The starting design is a 64-residue helical minibinder, and its target is a bacterial blue (type 1) copper domain-containing protein. At the outset, the binder cannot be placed on the target with any confidence. Every structure and outcome here is a computed prediction, and none has been measured.

The target sequence: MRKWVAAMAVWALACGGGEPGAGAESEPAGNRSETGTPAVTAGTGTVHEVRMLLTDDNKYVYRPASLTVKVGDTVRWLNVSGFPHNVAFYSDKIPDGAREFLDAVYQNDTAKLGPLSGRLMTQPNDTYEISFVGAPTGTYEYFCTPHEALGMIAALTVTQ

The starting binder: QDFSVEEMRKAFEEIVRKSKIREVRVEYEFFKEAVKNGDIEKALEILRYNLKWLIKKYRKEKAQ

Co-folded model of the target and the binder:
Amino acid sequence: MRKWVAAMAVWALACGGGEPGAGAESEPAGNRSETGTPAVTAGTGTVHEVRMLLTDDNKYVYRPASLTVKVGDTVRWLNVSGFPHNVAFYSDKIPDGAREFLDAVYQNDTAKLGPLSGRLMTQPNDTYEISFVGAPTGTYEYFCTPHEALGMIAALTVTQ
Amino acid sequence: QDFSVEEMRKAFEEIVRKSKIREVRVEYEFFKEAVKNGDIEKALEILRYNLKWLIKKYRKEKAQ
């Protein structure tokens, strides 16, 4: 029964990219805490929620897709259904200095998909947090790595 | 060995059939659109993510 699925998995992995090497078949840290990863310093400002979901008309979205916050605020992304989502920033569509800020944030994410690309959230109500303490002001454009090709893109504006 | 579009479609249909999840059916529609537009890299990427997710789900179930 599972042989068919396993065979397709091996084939697809060999064709589709590098050896995952996975280490573990489960999410890193188990389900210790799917609360987001804090920035370099935990913020004391307002917490803003962004939901990740599939709309009734079959669009993958961040809701809201445009959000303005202040330096020191925290953004909490919530995976509503548990279908795989993450938060990944465009390295060329973020303010000056933001790469260094985000690199520091993502250093705490041991399961990240790559530079500026957070781990997949795969359980209902999983969260990912970034505290914008010391963050450069400006607009940060971001996307869901598996769903960018399907239009799952958003923008976060950080102001004083 | 090259991976044919028909093999990708059959693999994806199996994922749709086994998962019975709305999101996977929506992903399959995007996969078919990518194939129709000749964007085979996009089609393969959509398939890869859905397959990775199904494998993780299956491994959790077997470990129980």
């Amino acid at each position: 029964m599972r042989k068919w699925v396993a065979a397709m998995a091996v084939w697809a992995l060999a064709c589709g990219g590098g050896e995952p090497g996975a280490g573990a078949e489960s999410e890193p840290a188990g389900n210790r805490s799917e609360t987001g990863t804090p920035a370099v310093t935990a913020g004391t400002g307002t917490v803003h929620e962004v939901r990740m979901l599939l709309t009734d008309d079959n669009k993958y979205v961040y809701r809201p897709a445009s959000l303005t916050v202040k330096v020191g605020d925290t953004v909490r992304w919530l995976n509503v259904s548990g279908f795989p989502h993450n938060v990944a920033f465009y390295s060329d569509k973020i303010p000056d200095g933001a790469r260094e800020f985000l690199d520091a944030v993502y250093q705490n994410d041991t399961a990240k998909l790559g530079p500026l690309s957070g781990r997949l959230m795969t359980q209902p109500n999983d969260t990912y947090e970034i505290s914008f303490v010391g963050a450069p002001t400006g607009t940060y454009e971001y996307f869901c790595t598996p769903h960018e090709a399907l239009g799952m893109i958003a923008a976060l504006t950080v102001t004083q | 060995q090259d991976f044919s579009v028909e093999e990708m479609r059959k693999a994806f249909e199996e994922i749709v059939r086994k998962s019975k999840i709305r999101e996977v059916r929506v992903e399959y529609e995007f996969f078919k659109e990518a194939v129709k537009n000749g964007d085979i890299e996009k089609a393969l990427e959509i398939l890869r993510y859905n397959l990775k997710w199904l494998i993780k789900k299956y491994r959790k179930e077997k470990a129980q």

Each variant is built on the best design so far, the baseline, and compared with it. The first carries p.Ile15Leu in the binder's first helix, where the old isoleucine has no reliable contacts to describe. This mutation improves predicted binding and enters the baseline. The binder now settles with its second and third helices against the target, around target Leu54, Tyr60 and Phe83. Leu15 itself makes no lasting target contact, so its different branching may help the binder's own helices pack.

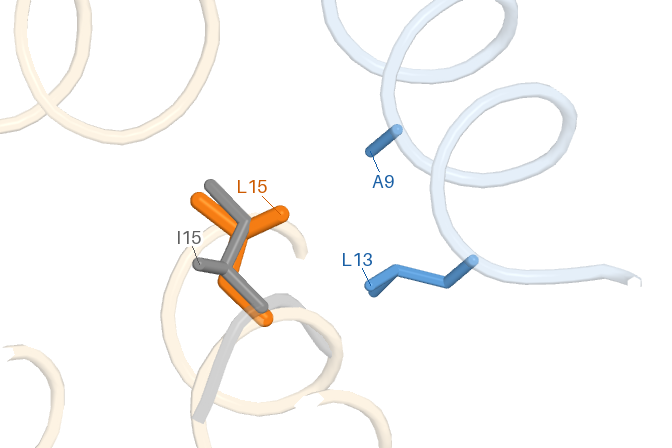
Binder p.Ile15Leu near target Ala9 and Leu13, with the old side chain gray, the new one orange and target residues blue. Dashes in these pictures mark polar contacts in a single prediction; the text goes by what most predictions agree on, which may be fewer bonds.

Next come p.Glu23Asp and p.Val24Leu in the second helix. Binder Glu23 rests against target Leu54 and Phe83 and hydrogen-bonds to Ser81, while Val24 just grazes Phe83. The pair makes predicted binding weaker and is dropped. The binder no longer has a dependable placement. Aspartate keeps the charge but shortens the reach, and leucine adds bulk beside an aromatic ring; either could disturb the fit.

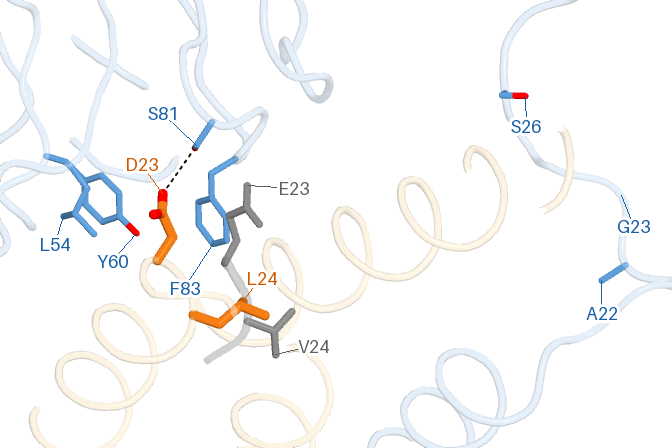
Binder p.Glu23Asp and p.Val24Leu, with target Leu54, Tyr60, Ser81 and Phe83.

Another variant pairs p.Glu23Asp, at that same contact site, with p.Leu47Gly in the third helix, where leucine has no regular target partner. The predicted effect on binding is roughly neutral, and the baseline stays. Asp23 still meets target Leu54 and Phe83, with a backbone hydrogen bond to Tyr60 replacing the Ser81 bond, and the binder shifts. Aspartate seems tolerable here, which casts suspicion on Leu24 in the previous variant without proving the case.

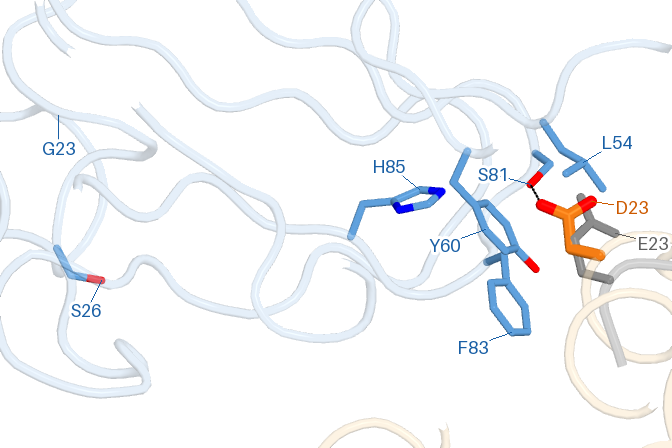
Binder p.Glu23Asp among target Leu54, Tyr60, Ser81 and Phe83.

The mutations p.Glu14His, in the first helix, and p.Ile21Thr, in the following loop, replace residues with no consistent target contact. Looking at the pair, the computed binding verdict is unfavorable, and neither is kept. The binder's position becomes uncertain. Interface contacts do not explain this, though trading greasy isoleucine for polar threonine might loosen the turn into the second helix.

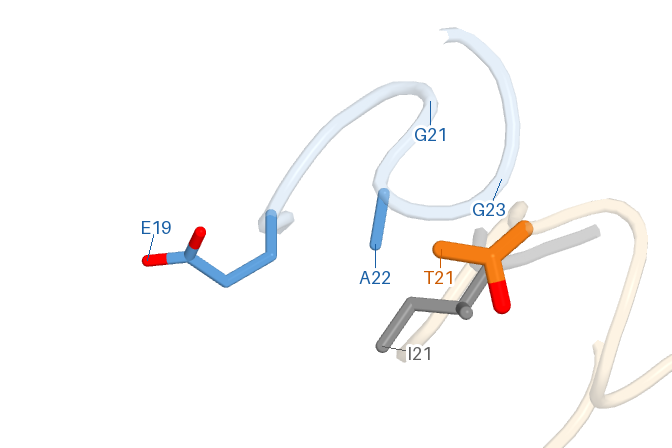
Binder p.Ile21Thr, overlaid on the baseline pose, with target Glu19, Gly21, Ala22 and Gly23.

Consider p.Phe3Met, in the loop at the binder's amino terminus, where phenylalanine has no stable hold on the target. It tends to leave predicted binding alone and is not adopted. Flexible Met3 reaches target Trp11, but the binder moves, and its Leu51 and Lys60 leave target Met8 and Gln123, respectively. The gain and losses may cancel.

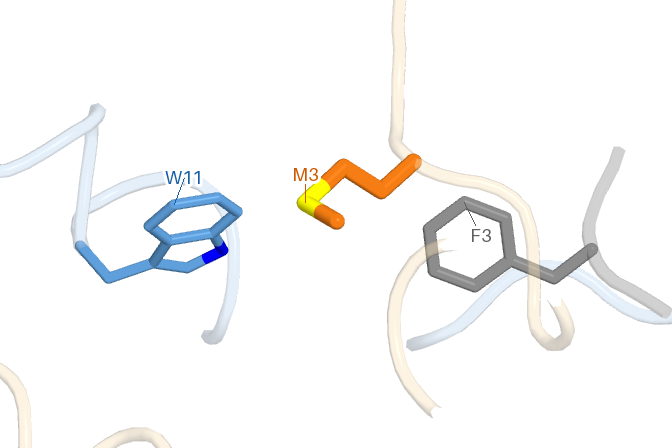
Binder p.Phe3Met beside target Trp11.

Two side chains shrink with p.Val24Ala and p.Ile46Val. Binder Val24 brushes target Phe83, while Ile46, in the third helix, has no persistent contact. The predicted verdict is greatly improved binding, and both join the baseline.

Neither new residue steadily touches the target. Instead, the binder reseats: its Val26 meets target Tyr60, its Phe30 meets Ala149, and its Tyr49 moves from Leu120 to Thr145, while its Lys60 leaves Gln123. Less bulk plausibly lets the helices present their hydrophobic faces better, although the two mutations' contributions cannot be separated.

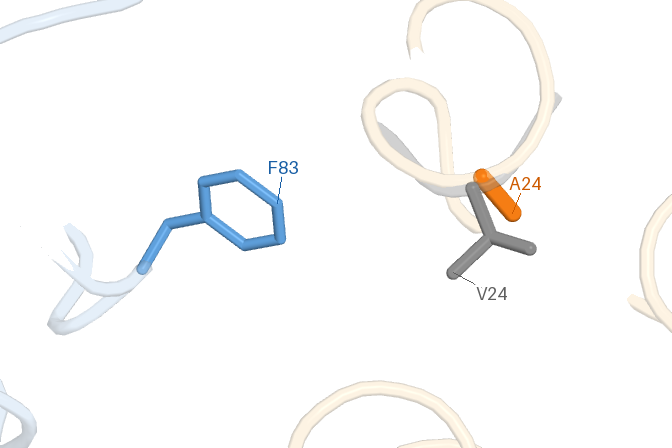
Binder p.Val24Ala beside target Phe83.

In the third helix, p.Asn50Phe replaces a small polar residue lying against target Phe83. This mutation sharply weakens predicted binding and is discarded. Phe50 still touches Phe83, but the binder shifts, and its Trp53 loses both its packing against target Gly82 and its hydrogen bond to the Thr122 backbone. New contacts, including a bond from binder Lys56 to Thr122, apparently do not compensate. A rigid ring may be too bulky to fit here without displacing the nearby tryptophan.

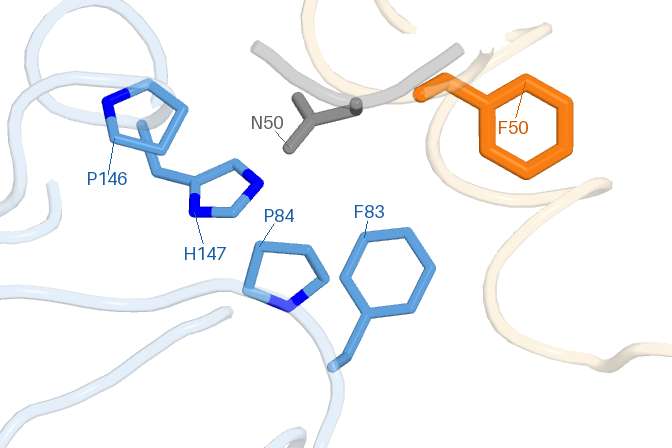
Binder p.Asn50Phe with target Phe83, Pro84, Pro146 and His147.

At the start of the second helix, p.Arg22Lys exchanges one positive side chain for another. The arginine lies along target Leu54 and hydrogen-bonds to Asn58 and the Thr55 backbone. The swap makes modelled binding little different, so arginine stays. Lysine, lacking arginine's broad set of hydrogen-bond donors, loses both bonds and only skims Leu54. Contacts gained elsewhere, such as binder Glu23 with target Tyr60 and binder Val46 with target Pro146, may make up the difference.

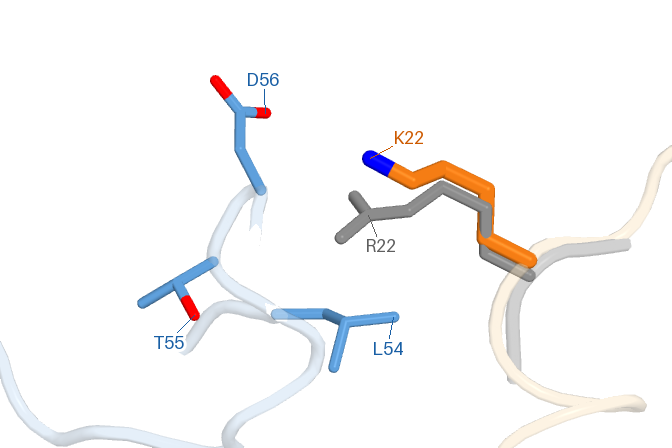
Binder p.Arg22Lys with target Leu54, Thr55 and Asp56.

The next variant combines p.Val26Ala with p.Asn50Phe. Binder Val26, in the second helix, nestles among target Leu54, Asn58 and Tyr60, and Asn50 touches Phe83. The predicted effect on binding is strongly negative, and the baseline holds. No trustworthy arrangement of the complex emerges. Alanine probably underfills the space valine occupies, but Phe50 is already damaging alone, so the cost of Ala26 is unknown.

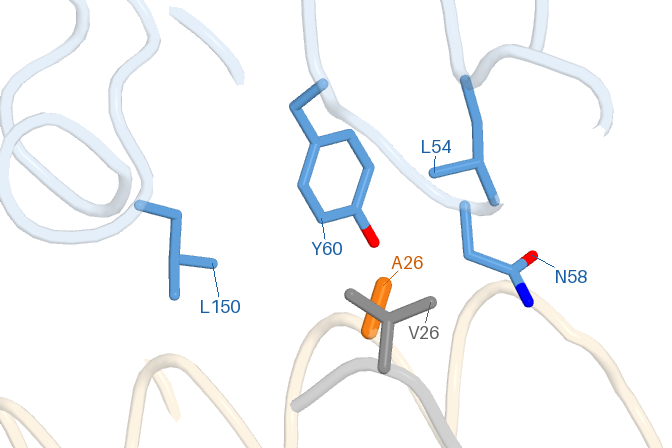
Binder p.Val26Ala with target Leu54, Asn58, Tyr60 and Leu150.

With p.Met8Trp and p.Trp53Leu, the first helix receives a tryptophan and the third gives one up. Binder Met8 makes glancing contact with target Val5. Binder Trp53 covers target Gly82, Phe83 and Pro84 and hydrogen-bonds to the backbones of Gly82 and Thr122. Looking at both mutations, the computed binding verdict is highly unfavorable, and they are set aside. The binder loses its defined position. Leucine offers neither tryptophan's flat surface nor its ring NH, a likely explanation, though added bulk at position 8 could also contribute.

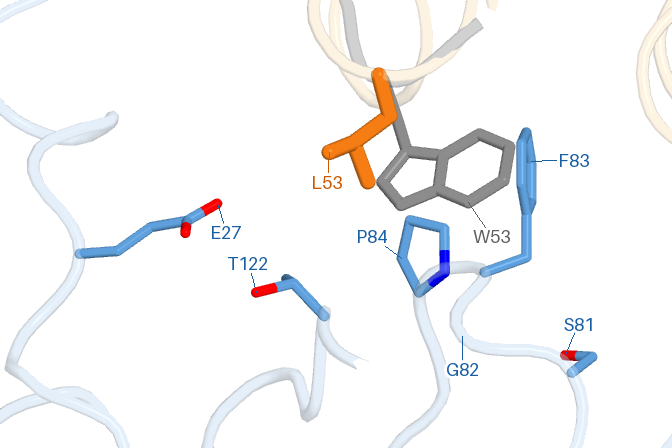
Binder p.Trp53Leu with target Gly82, Phe83, Pro84 and Thr122.

Now consider p.Ala11Gln with p.Tyr58Glu. In the first helix, binder Ala11 lightly touches target Ala9 and Leu13; in the third, Tyr58 has no fixed target partner. The pair tends to worsen predicted binding and is not retained. Neither replacement engages the target consistently, and although the binder shifts to bring Glu23 against target Tyr60, the contacts leave the decline unexplained.

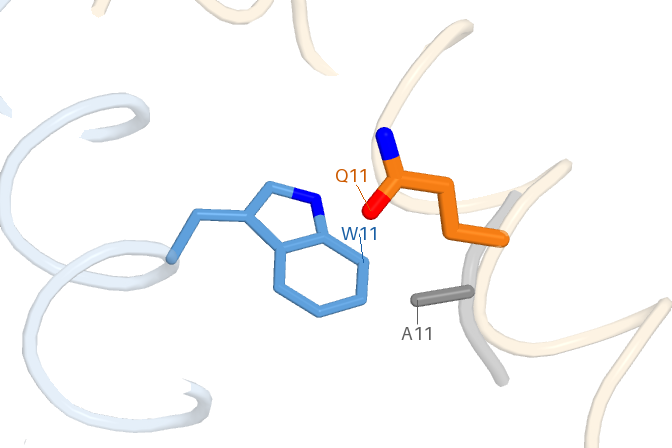
Binder p.Ala11Gln with target Trp11.

The mutations p.Val26Ile and p.Asn50Gln each add one carbon at the interface. The valine contacts target Leu54, Asn58 and Tyr60, and the asparagine contacts Phe83. The predicted verdict is improved binding, making this the baseline.

Ile26 keeps the same partners, while Gln50 spans target Phe83 and Pro146. As the binder adjusts, its Glu23 gains target Tyr60, and its Tyr49 trades Thr145 and Pro146 for Leu120. Modest extensions may fill space without crowding, and glutamine can bend where phenylalanine cannot. Either mutation, or both, could be responsible.

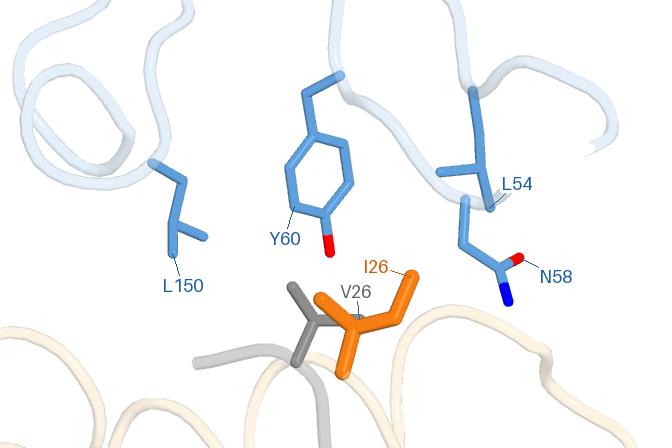
Binder p.Val26Ile with target Leu54, Asn58, Tyr60 and Leu150.

Next are p.Glu27Phe in the second helix and p.Leu44Gln in the third. Binder Glu27 hydrogen-bonds to target Tyr60 and His147 and leans against Tyr60 and Phe83, whereas Leu44 has no sustained target contact. Together they severely weaken predicted binding and are rejected. The binder can no longer be placed reliably. Phenylalanine cannot reproduce the carboxylate's hydrogen bonds, and a polar residue at 44 might separately unsettle the binder's fold.

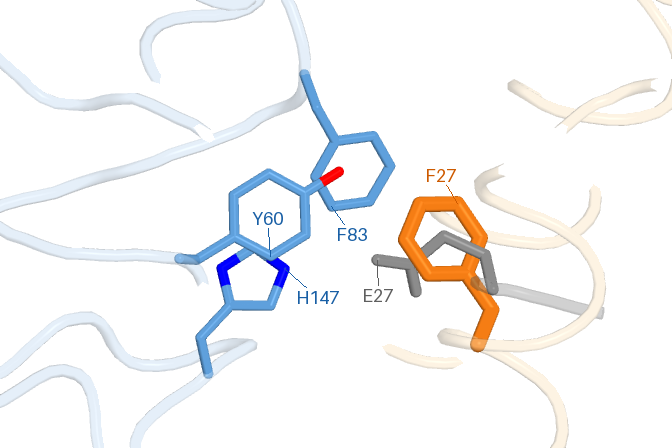
Binder p.Glu27Phe with target Tyr60, Phe83 and His147.

The pair p.Arg22Asn and p.Leu54Val shortens two binder side chains. Arg22 engages target Leu54, Thr55 and Asn58, while the binder's own Leu54, in the third helix, sits against target Phe83. These mutations make computed binding much weaker, and neither is carried forward. No convincing docking remains, perhaps because both replacements fall short of their partners. Since lysine is tolerated at 22 without arginine's hydrogen bonds, losing those bonds is unlikely to be the whole story.

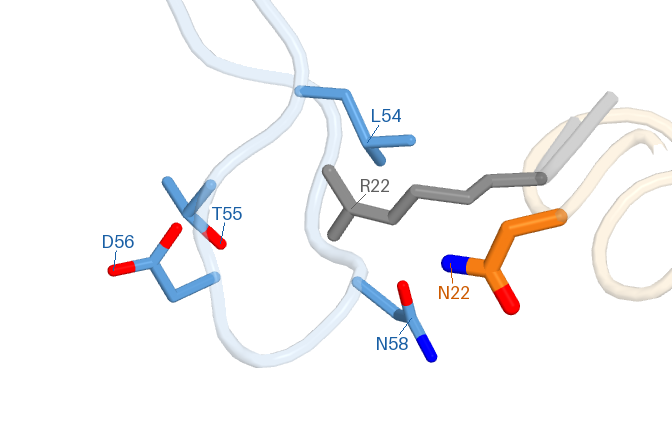
Binder p.Arg22Asn, overlaid on the baseline pose, with target Leu54, Thr55, Asp56 and Asn58.

In the third helix, p.Tyr49Val replaces a ring resting on target Leu120. The predicted effect on binding is about neutral, and tyrosine stays in the baseline. With a shift of the binder, Val49 touches both Leu120 and Pro84 on the target. This patch appears content with a smaller nonpolar side chain.

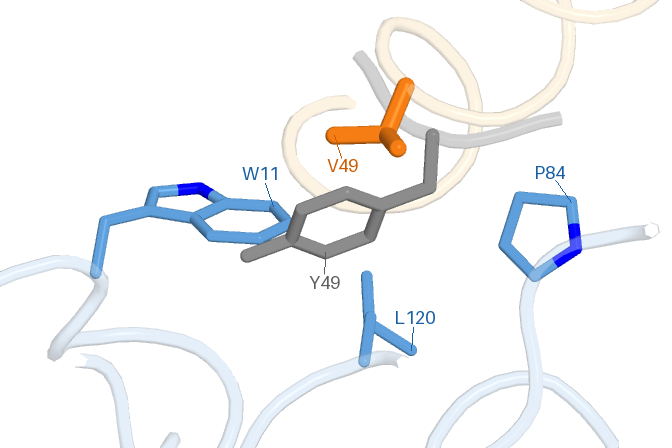
Binder p.Tyr49Val with target Trp11, Pro84 and Leu120.

The same helix hosts p.Ala43Tyr and p.Gln50Met. Binder Ala43 has no regular target contact, and Gln50 lies against target Phe83 and Pro146. Looking at this pair, the predicted binding verdict is favorable, and both are kept.

Tyr43 reaches target Ala149, and Met50 fits against Phe83, Pro84, Pro146 and His147. The binder also shifts, bringing its Tyr49 onto Pro84. Methionine is flexible like glutamine but nonpolar, which probably suits a site lined with rings. The added tyrosine contact may matter too, so the credit belongs to the pair.

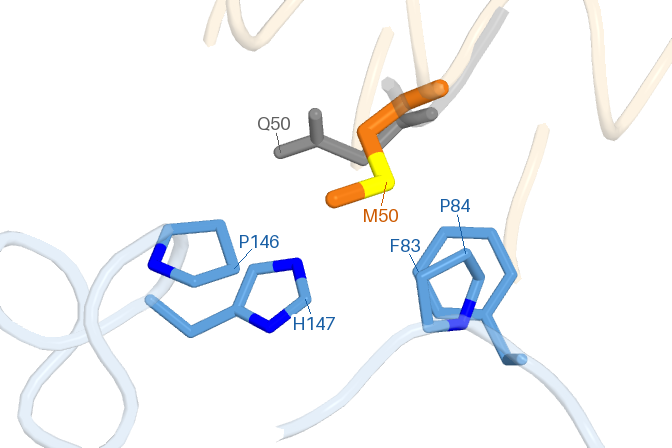
Binder p.Gln50Met with target Phe83, Pro84, Pro146 and His147.

That variant is the best overall, with a confidently modelled interface and far better predicted binding than the start. It carries p.Ile15Leu, p.Val24Ala, p.Val26Ile, p.Ala43Tyr, p.Ile46Val and, by way of glutamine, p.Asn50Met.

The final binder: QDFSVEEMRKAFEELVRKSKIREARIEYEFFKEAVKNGDIEKYLEVLRYMLKWLIKKYRKEKAQ

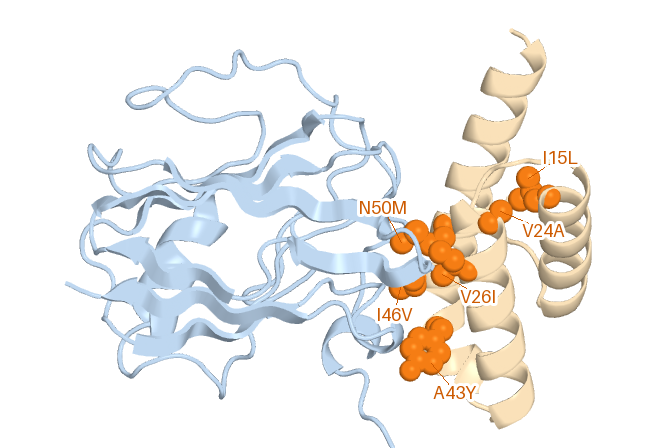
The final complex, with the target pale blue, the binder pale orange and side chains that differ from the start as orange spheres.

For this target, the predictions favor two helices gathered around its Phe83. On the binder's second helix, they favor a long positive residue at 22, an acidic one at 23, and a branched hydrophobe at 26 against target Leu54, Asn58 and Tyr60. Binder Glu27 supplies hydrogen bonds to target Tyr60 and His147, and Phe30 covers target Ala149 and Leu150.

On the third helix, they favor flexible, nonpolar methionine at 50 and tryptophan at 53, which bonds to the target backbone at Gly82 and Thr122. Binder Tyr43, Val46 and Leu54 extend the packing, while position 49 accepts either tyrosine or valine. Residues outside the contact surface also count: leucine is preferred at 15, and alanine at 24 does well alongside valine at 46.

The clearest thing to avoid is phenylalanine at 50. On the less certain evidence of paired mutations, the predictions also discourage enlarging position 24, removing the carboxylate at 27, and substantially shortening the side chains at 22, 53 or 54.